# Fitting a minibinder to a Bacteroides helix-turn-helix protein

The surface covered by this binder runs along a helix of its target, a helix-turn-helix protein from Bacteroides. Small alanines and larger hydrophobic side chains lie between charged residues, and neighboring loops add a phenylalanine and further polar groups.

Target sequence: MKGYERATKEEIYDRLRIEANCHAQIERIIHLRHLCNLNLEEAADVTNLSISTLSRYENEVTKCSVQSLITICYHYQKYLHKRHIPFDRSLFLIDMNTFDN

The binder was a helical miniprotein of 93 residues that met this surface mainly through its third and fifth helices.

Starting sequence: EETLDELLERVLEVFGMSEEELDELEEEIEADAAKLSLEELFRLIGIALEVVRNVLDDDPRAARPKASLSRKDQLFVLFRIRRRIRRFQRRSQ

Predicted starting complex, target first:
């Protein structure tokens, strides 16, 4: 009985930790959109996504693949470069150890 | 499902707050969160995970990670924990 209880708690924590890292990547693309000073309609055009798709990614209604995250970040980075808006390059890192303090 | 509701209740007790109080402060918490750098945001999320781990392990020191945080940062941490638990419940059924 206790063995099952401990395994369940570890499973809950592991899943919450994984989700926190995934959420951190979504927070990153939201931050990038605001740094670009774009609303969702404008950002959809910049990233070649529908407004609905981008909104669902930002609200975590739909899971965003690694390829999609990279693509979104690429378009935002290119947009920032074209407009000479300074940014921290670390904003584009995917780090599995984000919360391993 | 009951385990996750219990987890959230225990976390709320750690922060001395009700779910209704969080709902009333949601807009203010989100506005304050928008002013955080990504580095600060990730640090607070890490503290949130540490609180959850301590609560899950029945550690009597569950409140220790938040002790050095401002009230505003404590509210952010609690808000994020609830959001993740609710999201997890929705997926797990």
């Amino acid at each position: 009985m206790k063995g099952y209880e401990r395994a369940t708690k570890e499973e809950i924590y592991d899943r919450l930790r994984i989700e926190a890292n995934c959420h951190a990547q979504i927070e990153r693309i939201i931050h990038l959109r605001h740094l670009c000073n774009l609303n969702l309609e404008e950002a959809a055009d910049v990233t070649n996504l529908s407004i609905s798709t981008l909104s669902r990614y930002e609200n975590e209604v739909t899971k965003c693949s690694v390829q999609s995250l990279i693509t979104i970040c690429y378009h935002y980075q290119k947009y920032l470069h074209k407009r000479h808006i300074p940014f921290d390059r670390s904003l584009f890192l995917i780090d599995m150890n984000t919360f391993d303090n | 499902e009951e385990t996750l509701d219990e987890l959230l209740e225990r976390v709320l007790e750690v922060f001395g707050m009700s779910e209704e109080e969080l709902d009333e402060l949601e807009e203010e918490i989100e506005a304050d969160a928008a002013k955080l750098s990504l580095e600060e945001l990730f640090r607070l999320i890490g503290i949130a995970l540490e609180v959850v781990r301590n609560v899950l392990d029945d550690d009597p020191r569950a409140a220790r990670p938040k002790a050095s945080l401002s009230r505003k940062d404590q509210l952010f941490v609690l808000f994020r924990i609830r959001r993740r638990i609710r999201r997890f419940q929705r997926r797990s059924q």

All structures and binding outcomes described here were predicted by computer, and none was measured. Each variant was built on the baseline, meaning the best design up to that point, and was compared with it. Replacements always refer to the binder, and target residues are marked as such.

## 1. E26D, L38S, F42D and F88I

Predicted affinity fell when E26D, L38S, F42D and F88I were combined. In the baseline, binder L38 rested against target R28, H31 and L91, binder F42 against target A24, R28, T98 and F99, and binder F88 against target I12, R15 and L16. Binder E26 had no consistent partner.

The variant could not be placed reliably. Putting small polar groups at two hydrophobic positions was a plausible cause, although the effects could not be separated.

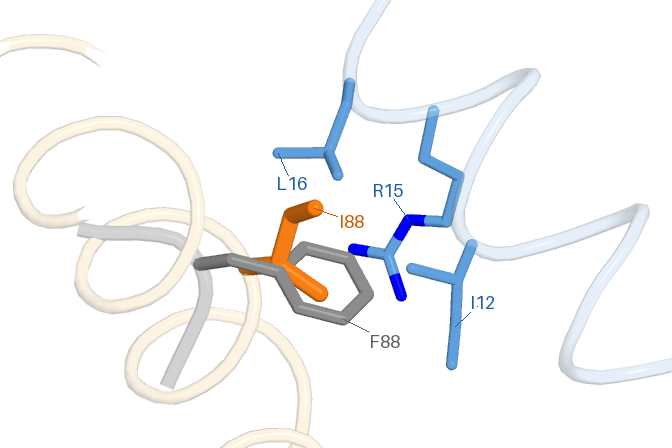
F88I is shown beside target I12, R15 and L16, with the old side chain gray, the new one orange and target residues blue. Dashes in these pictures mark polar contacts in a single prediction; a bond that most other predictions lack is treated as absent in the text.

## 2. T3S, L41Y, F42Y and R53L

The set T3S, L41Y, F42Y and R53L was computed to be unfavorable. Three replacements altered binder helix 3, where L41 had met target E27, F42 had covered the patch around target A24, and R53 had leaned on target Y13. Binder T3 had only grazed target I12. The tyrosines may have been too bulky or polar, but no dependable structure emerged to check this.

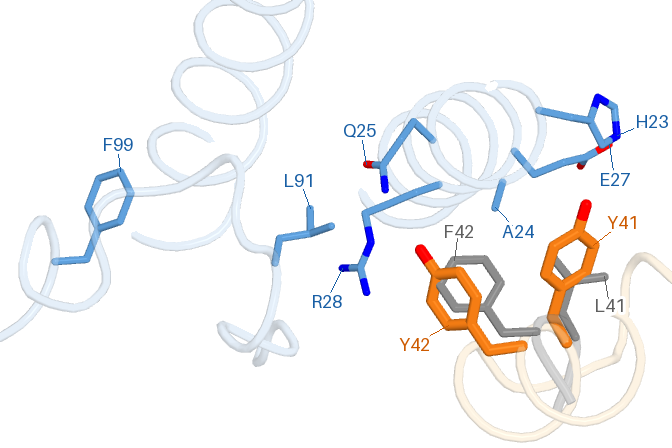
F42Y and L41Y appear with target residues including A24, E27, R28 and F99.

## 3. L38E

On its own, L38E was predicted to destabilize the complex. The leucine, on binder helix 3, had nestled against target R28, H31 and L91, whereas the glutamate variant had no well-defined binding position. A nearby arginine might seem to invite an acid, but this patch probably favored nonpolar packing, and target E27 could have repelled the new charge.

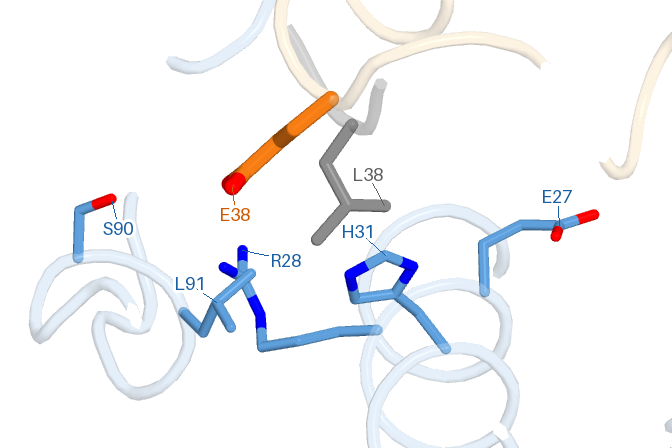
L38E is overlaid on the earlier design's pose, near target E27, R28, H31 and L91.

## 4. F88I

With F88I alone, predicted affinity rose sharply. The phenylalanine on binder helix 5 had touched target I12, R15 and L16, while isoleucine sat against target R15, L16 and E19. Binder L4 left target I12, but binder residues 1 to 3 engaged target R6 and A7, partly through backbone hydrogen bonds. Binder R10 also no longer lay near the like charge of target K9.

The smaller hydrophobic side chain may have let the whole binder settle more comfortably. This variant became the baseline.

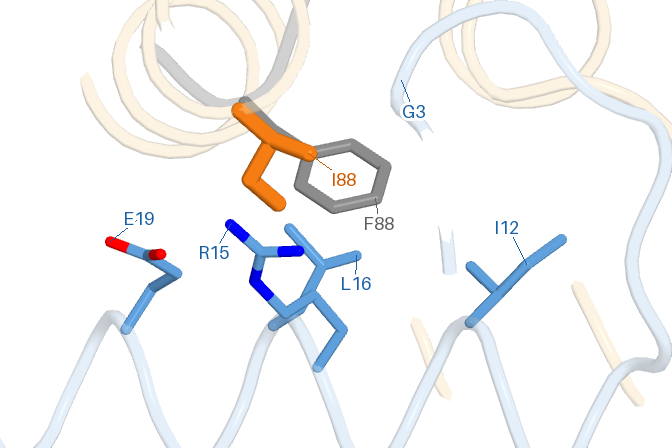
F88I is drawn with target G3, I12, R15, L16 and E19.

## 5. L41K

The replacement L41K lowered predicted affinity. Lysine preserved the packing between binder helix 3 and target E27 and added a salt bridge to that residue. However, the binder's N-terminus lost contacts with target R6 and A7. An exposed salt bridge often contributes little because water competes for both charges, so the losses may have outweighed it here.

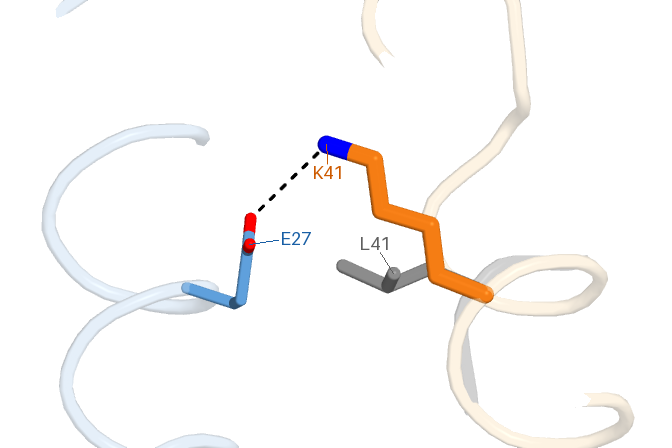
L41K is shown next to target E27.

## 6. T3V, E6N, L38F and R53L

Together, T3V, E6N, L38F and R53L were computed to be strongly unfavorable. Binder T3 and E6 had both engaged target R6, the latter through a salt bridge that neutral asparagine cannot form. Binder L38 had fitted against target E27, R28 and H31, and binder R53 against target Y13. With widely separated sites altered and no trustworthy arrangement predicted, the cause remained unresolved.

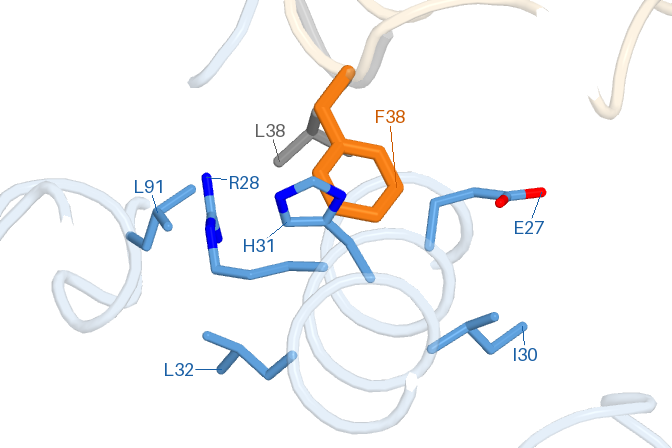
L38F is superimposed on the earlier design's pose, among target residues including E27, R28, H31 and L91.

## 7. E2I

Predicted affinity was essentially unchanged by E2I. This residue in the binder's N-terminal loop kept its backbone hydrogen bond with target A7, an interaction that needs no particular side chain. Isoleucine also reached target I12, as did binder L4, but the extra hydrophobic contact brought no clear benefit. The baseline kept its glutamate.

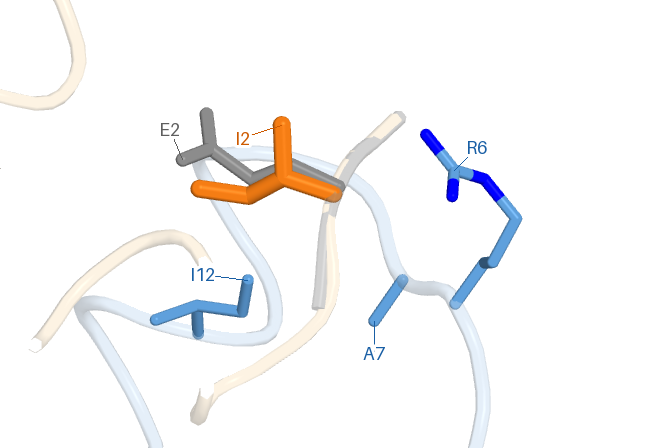
E2I appears alongside target R6, A7 and I12.

## 8. T3R, D5Y, L49Q and R53I

Combining T3R, D5Y, L49Q and R53I made predicted affinity fall steeply. Binder L49 had occupied a largely nonpolar site formed by target L16, R17, A20 and F99, with binder R53 nearby on target Y13. Binder T3 had touched target R6, and binder D5 had brushed target Y4.

Burying a glutamine amide could have been costly, as could bringing arginine toward target R6. The variant's placement was too uncertain to confirm either idea.

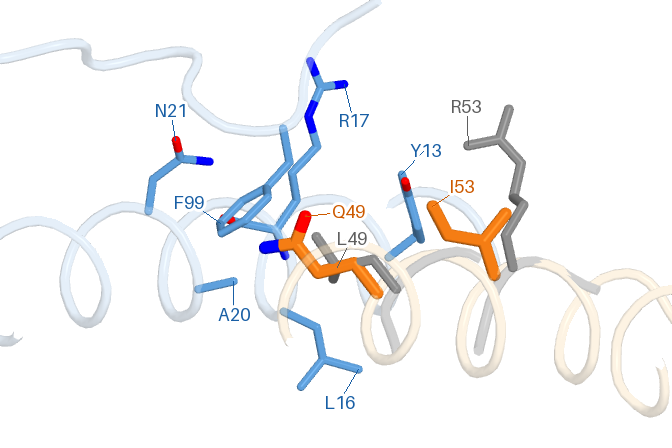
L49Q and R53I are laid onto the earlier design's pose, near target Y13, L16, R17, A20 and F99.

## 9. E1S

The single replacement E1S was computed to be unfavorable. At the binder's tip, glutamate had made a backbone hydrogen bond to target R6 and lain against target A7 and T8. Serine found no lasting contact in this setting. Binder Q89 also lost target G3 and Y4, suggesting a looser hold on the target's N-terminal loop.

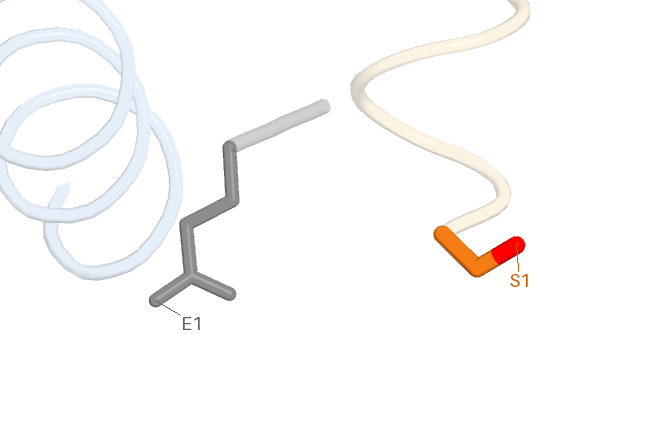
E1S is shown with the old binder laid onto the new pose.

## 10. L25Y, I45K, R80F and Q89R

The variant carrying L25Y, I45K, R80F and Q89R was predicted to destabilize the complex greatly. Binder position 25 stayed out of contact, while binder K45 retained target F99 and gained a salt bridge with target E27. R80F exchanged interactions with target H23 and E27 for packing against target A20. Q89R gave up target G3 and Y4, and the binder's N-terminus lost contacts with target R6 and A7. This variant alone could not show which change mattered most.

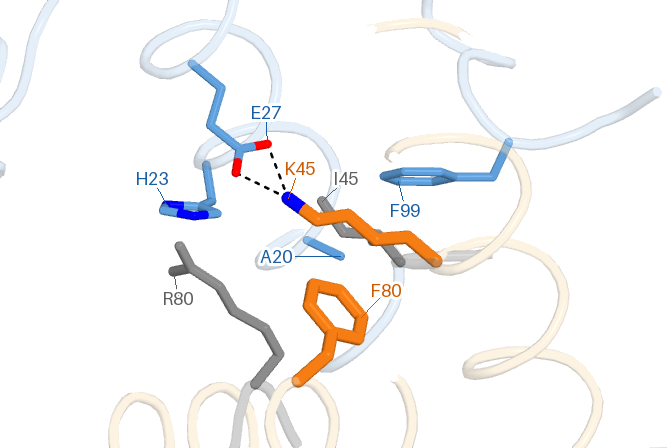
I45K and R80F are drawn with target A20, H23, E27 and F99.

## 11. Q89R

Predicted affinity dropped sharply with Q89R by itself. The glutamine on binder helix 5 had hydrogen-bonded to the backbone of target G3 and packed against target G3 and Y4. Arginine made no stable contact, and the binder's N-terminal links to target R6 and A7 again disappeared.

A compact, neutral amide apparently suited this loop better than a long, charged side chain. Q89R was thus sufficient for a large loss, though that did not prove the other replacements in variant 10 harmless.

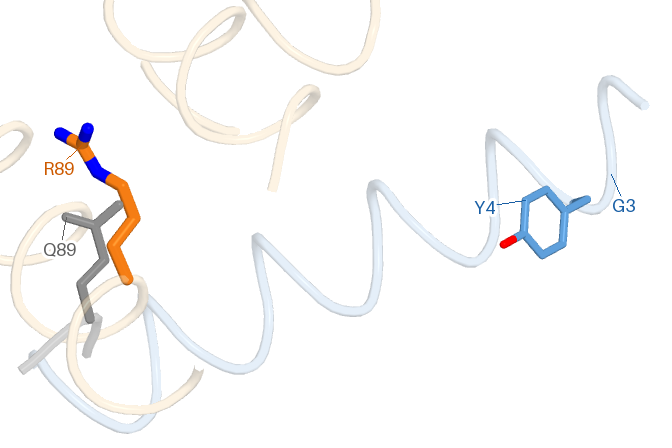
Q89R is shown near target G3 and Y4.

## 12. E6W, L38Y, R53M and D58Y

As a group, E6W, L38Y, R53M and D58Y were computed to be highly unfavorable. They removed the acid paired with target R6, put a large ring where leucine had met target E27, R28 and H31, and replaced the arginine resting on target Y13. Binder D58 had no regular contact in this baseline. Lost charge pairing and crowding were both possible, but the prediction gave no convincing bound structure.

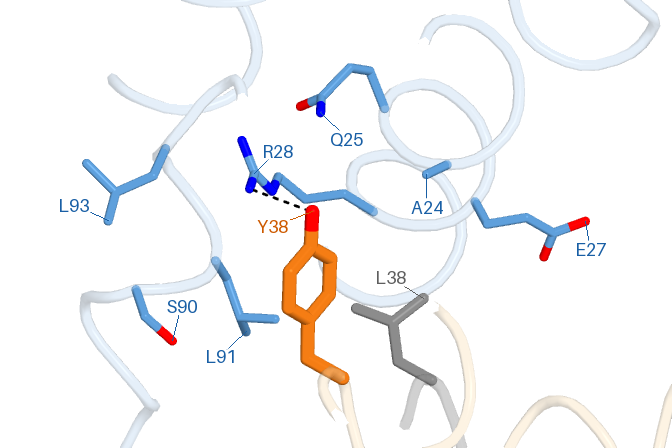
L38Y appears with target residues including A24, E27, R28 and L91.

## 13. R84T

R84T brought a large fall in predicted affinity. From binder helix 5, arginine had stretched across target E19 and H23 and formed a salt bridge with target E60. Threonine instead touched target L16 and E19. The binder shifted, losing N-terminal contacts with target R6 and A7.

Because binder R83 took over the pairing with target E60, charge alone seemed an incomplete explanation. Threonine's short, branched shape may have encouraged a poorer seating.

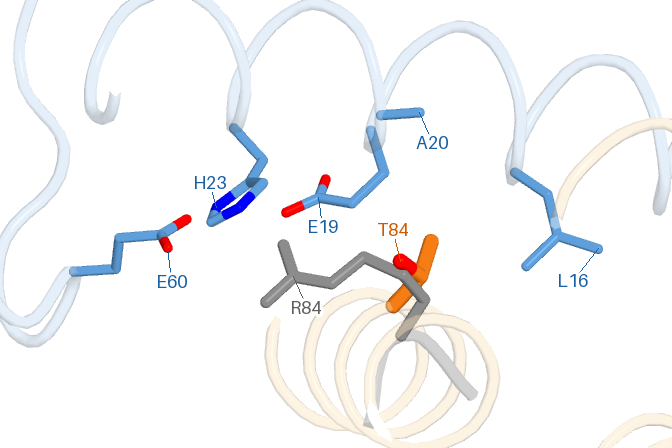
R84T is drawn among target L16, E19, A20, H23 and E60.

## 14. E1S, E2I, L41K and R80F

Together, E1S, E2I, L41K and R80F were predicted to stabilize the complex. Binder S1 hydrogen-bonded to target R6 through both backbone and side chain, binder I2 added packing against target I12, and binder K41 formed a salt bridge with target E27. Binder F80 lay against target A20 and H23, giving up arginine's hydrogen bond to target H23 and its salt bridge with target E27.

Individually, E1S and L41K had been unfavorable and E2I neutral, while R80F was never tested alone. One possibility is that lysine became useful once binder R80 no longer competed for target E27. All four replacements entered the new baseline.

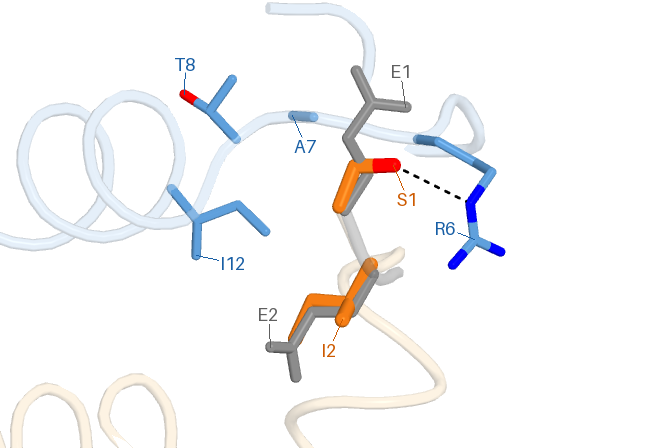
E2I and E1S are shown with target R6, A7, T8 and I12.

## 15. R84Q

With R84Q, predicted affinity held roughly steady. Glutamine only skimmed target L16, E19 and H23, and arginine's salt bridge with target E60 was gone. New salt bridges from binder R87 to target E60 and from binder R91 to target E19 may have compensated. A positive charge at position 84 therefore seemed dispensable in this background, although the baseline retained it.

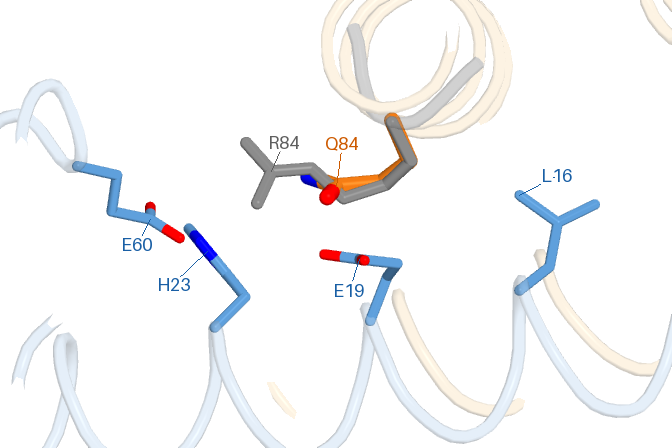
R84Q appears beside target L16, E19, H23 and E60.

## 16. I2M, L38S, F42N and Q93R

Predicted affinity declined with I2M, L38S, F42N and Q93R. Binder M2 kept isoleucine's contacts, and binder position 93 switched from packing against target Y4 to hydrogen bonding with it. L38S traded packing against target E27 and H31 for a hydrogen bond to the backbone of target E27. Binder F42 had spanned target A24, E27, R28, T98 and F99, of which asparagine retained only F99. Reduced hydrophobic coverage was a likely cause, though no replacement was isolated.

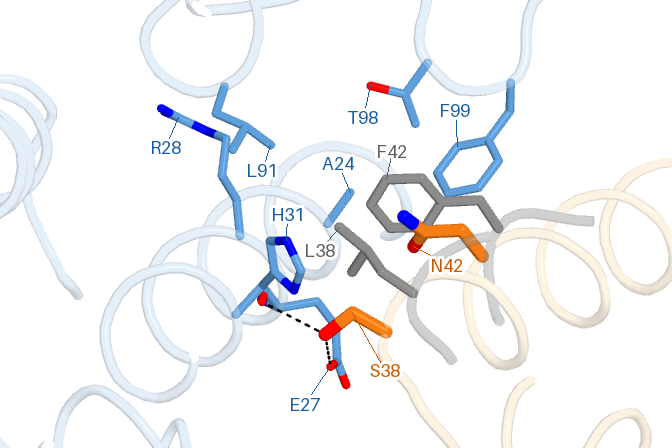
F42N and L38S are drawn with target residues including A24, E27, R28, H31 and F99.

## 17. S1E, I2M, I45P and V51I

The combination of S1E, I2M, I45P and V51I was computed to be unfavorable. Binder E1 lacked serine's side-chain bond to target R6 but touched target A7 and T8. Binder M2 preserved the existing contacts, and binder position 51 remained off the interface.

Binder P45 still met target F99, yet binder L38 and F42 both lost target E27, and F42 also lost target T98. Proline may have distorted helix 3, although the accompanying replacements left that uncertain.

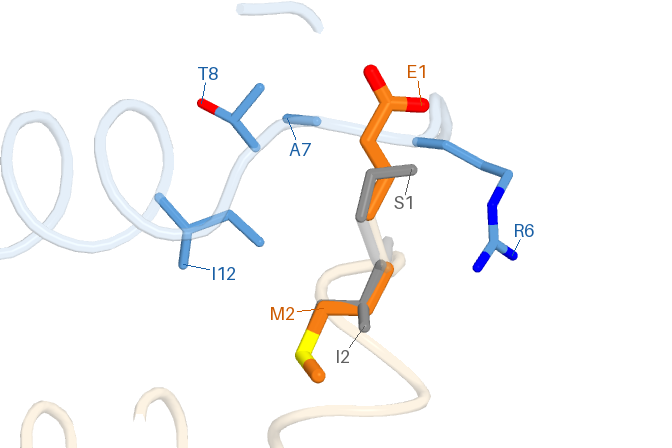
I2M and S1E are shown near target R6, A7, T8 and I12.

## The best design and what the target favors

Variant 14 ranked best overall, with predicted affinity far above that of the starting design and a confidently modelled interface. It carried E1S, E2I, L41K, R80F and F88I.

Final sequence: SITLDELLERVLEVFGMSEEELDELEEEIEADAAKLSLEEKFRLIGIALEVVRNVLDDDPRAARPKASLSRKDQLFVLFFIRRRIRRIQRRSQ

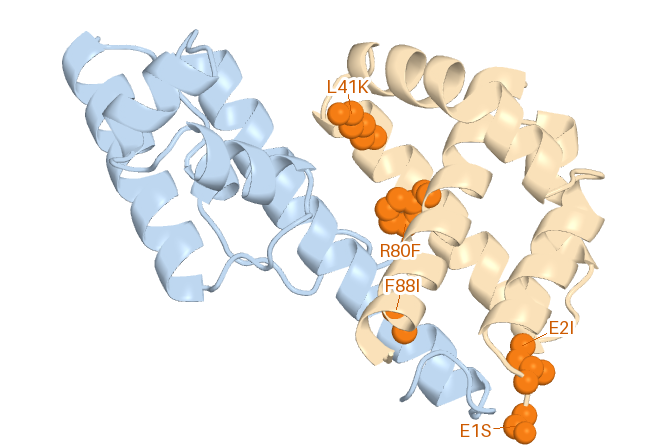
The whole final complex is shown with the target pale blue, the binder pale orange and side chains that differ from the start as orange spheres.

The predictions favored a hydrophobic face on binder helix 3, with L38 against target H31, F42 and I45 around target F99, and L49 over target L16 and A20. Binder R53 and L56 extended the contact to target Y13. Among these positions, only 38 was tested alone.

On binder helix 5, the clearest preferences were isoleucine over phenylalanine at 88, beside target L16, and glutamine over arginine at 89, against the target's N-terminal backbone. Binder position 84 accommodated arginine or, in the final background, glutamine. Better-ranked designs also kept backbone hydrogen bonds from the binder's first two residues to target R6 and A7. Binder S1, I2, K41 and F80 were favored as a set, with lysine supplying the charge opposite target E27.

The predictions argued against an acid at binder position 38, threonine at 84 and arginine at 89. Less directly, they disfavored aromatic rings at 38, polar groups along the hydrophobic face and proline within helix 3. They also gave no assurance that an added salt bridge would help when contacts elsewhere were lost.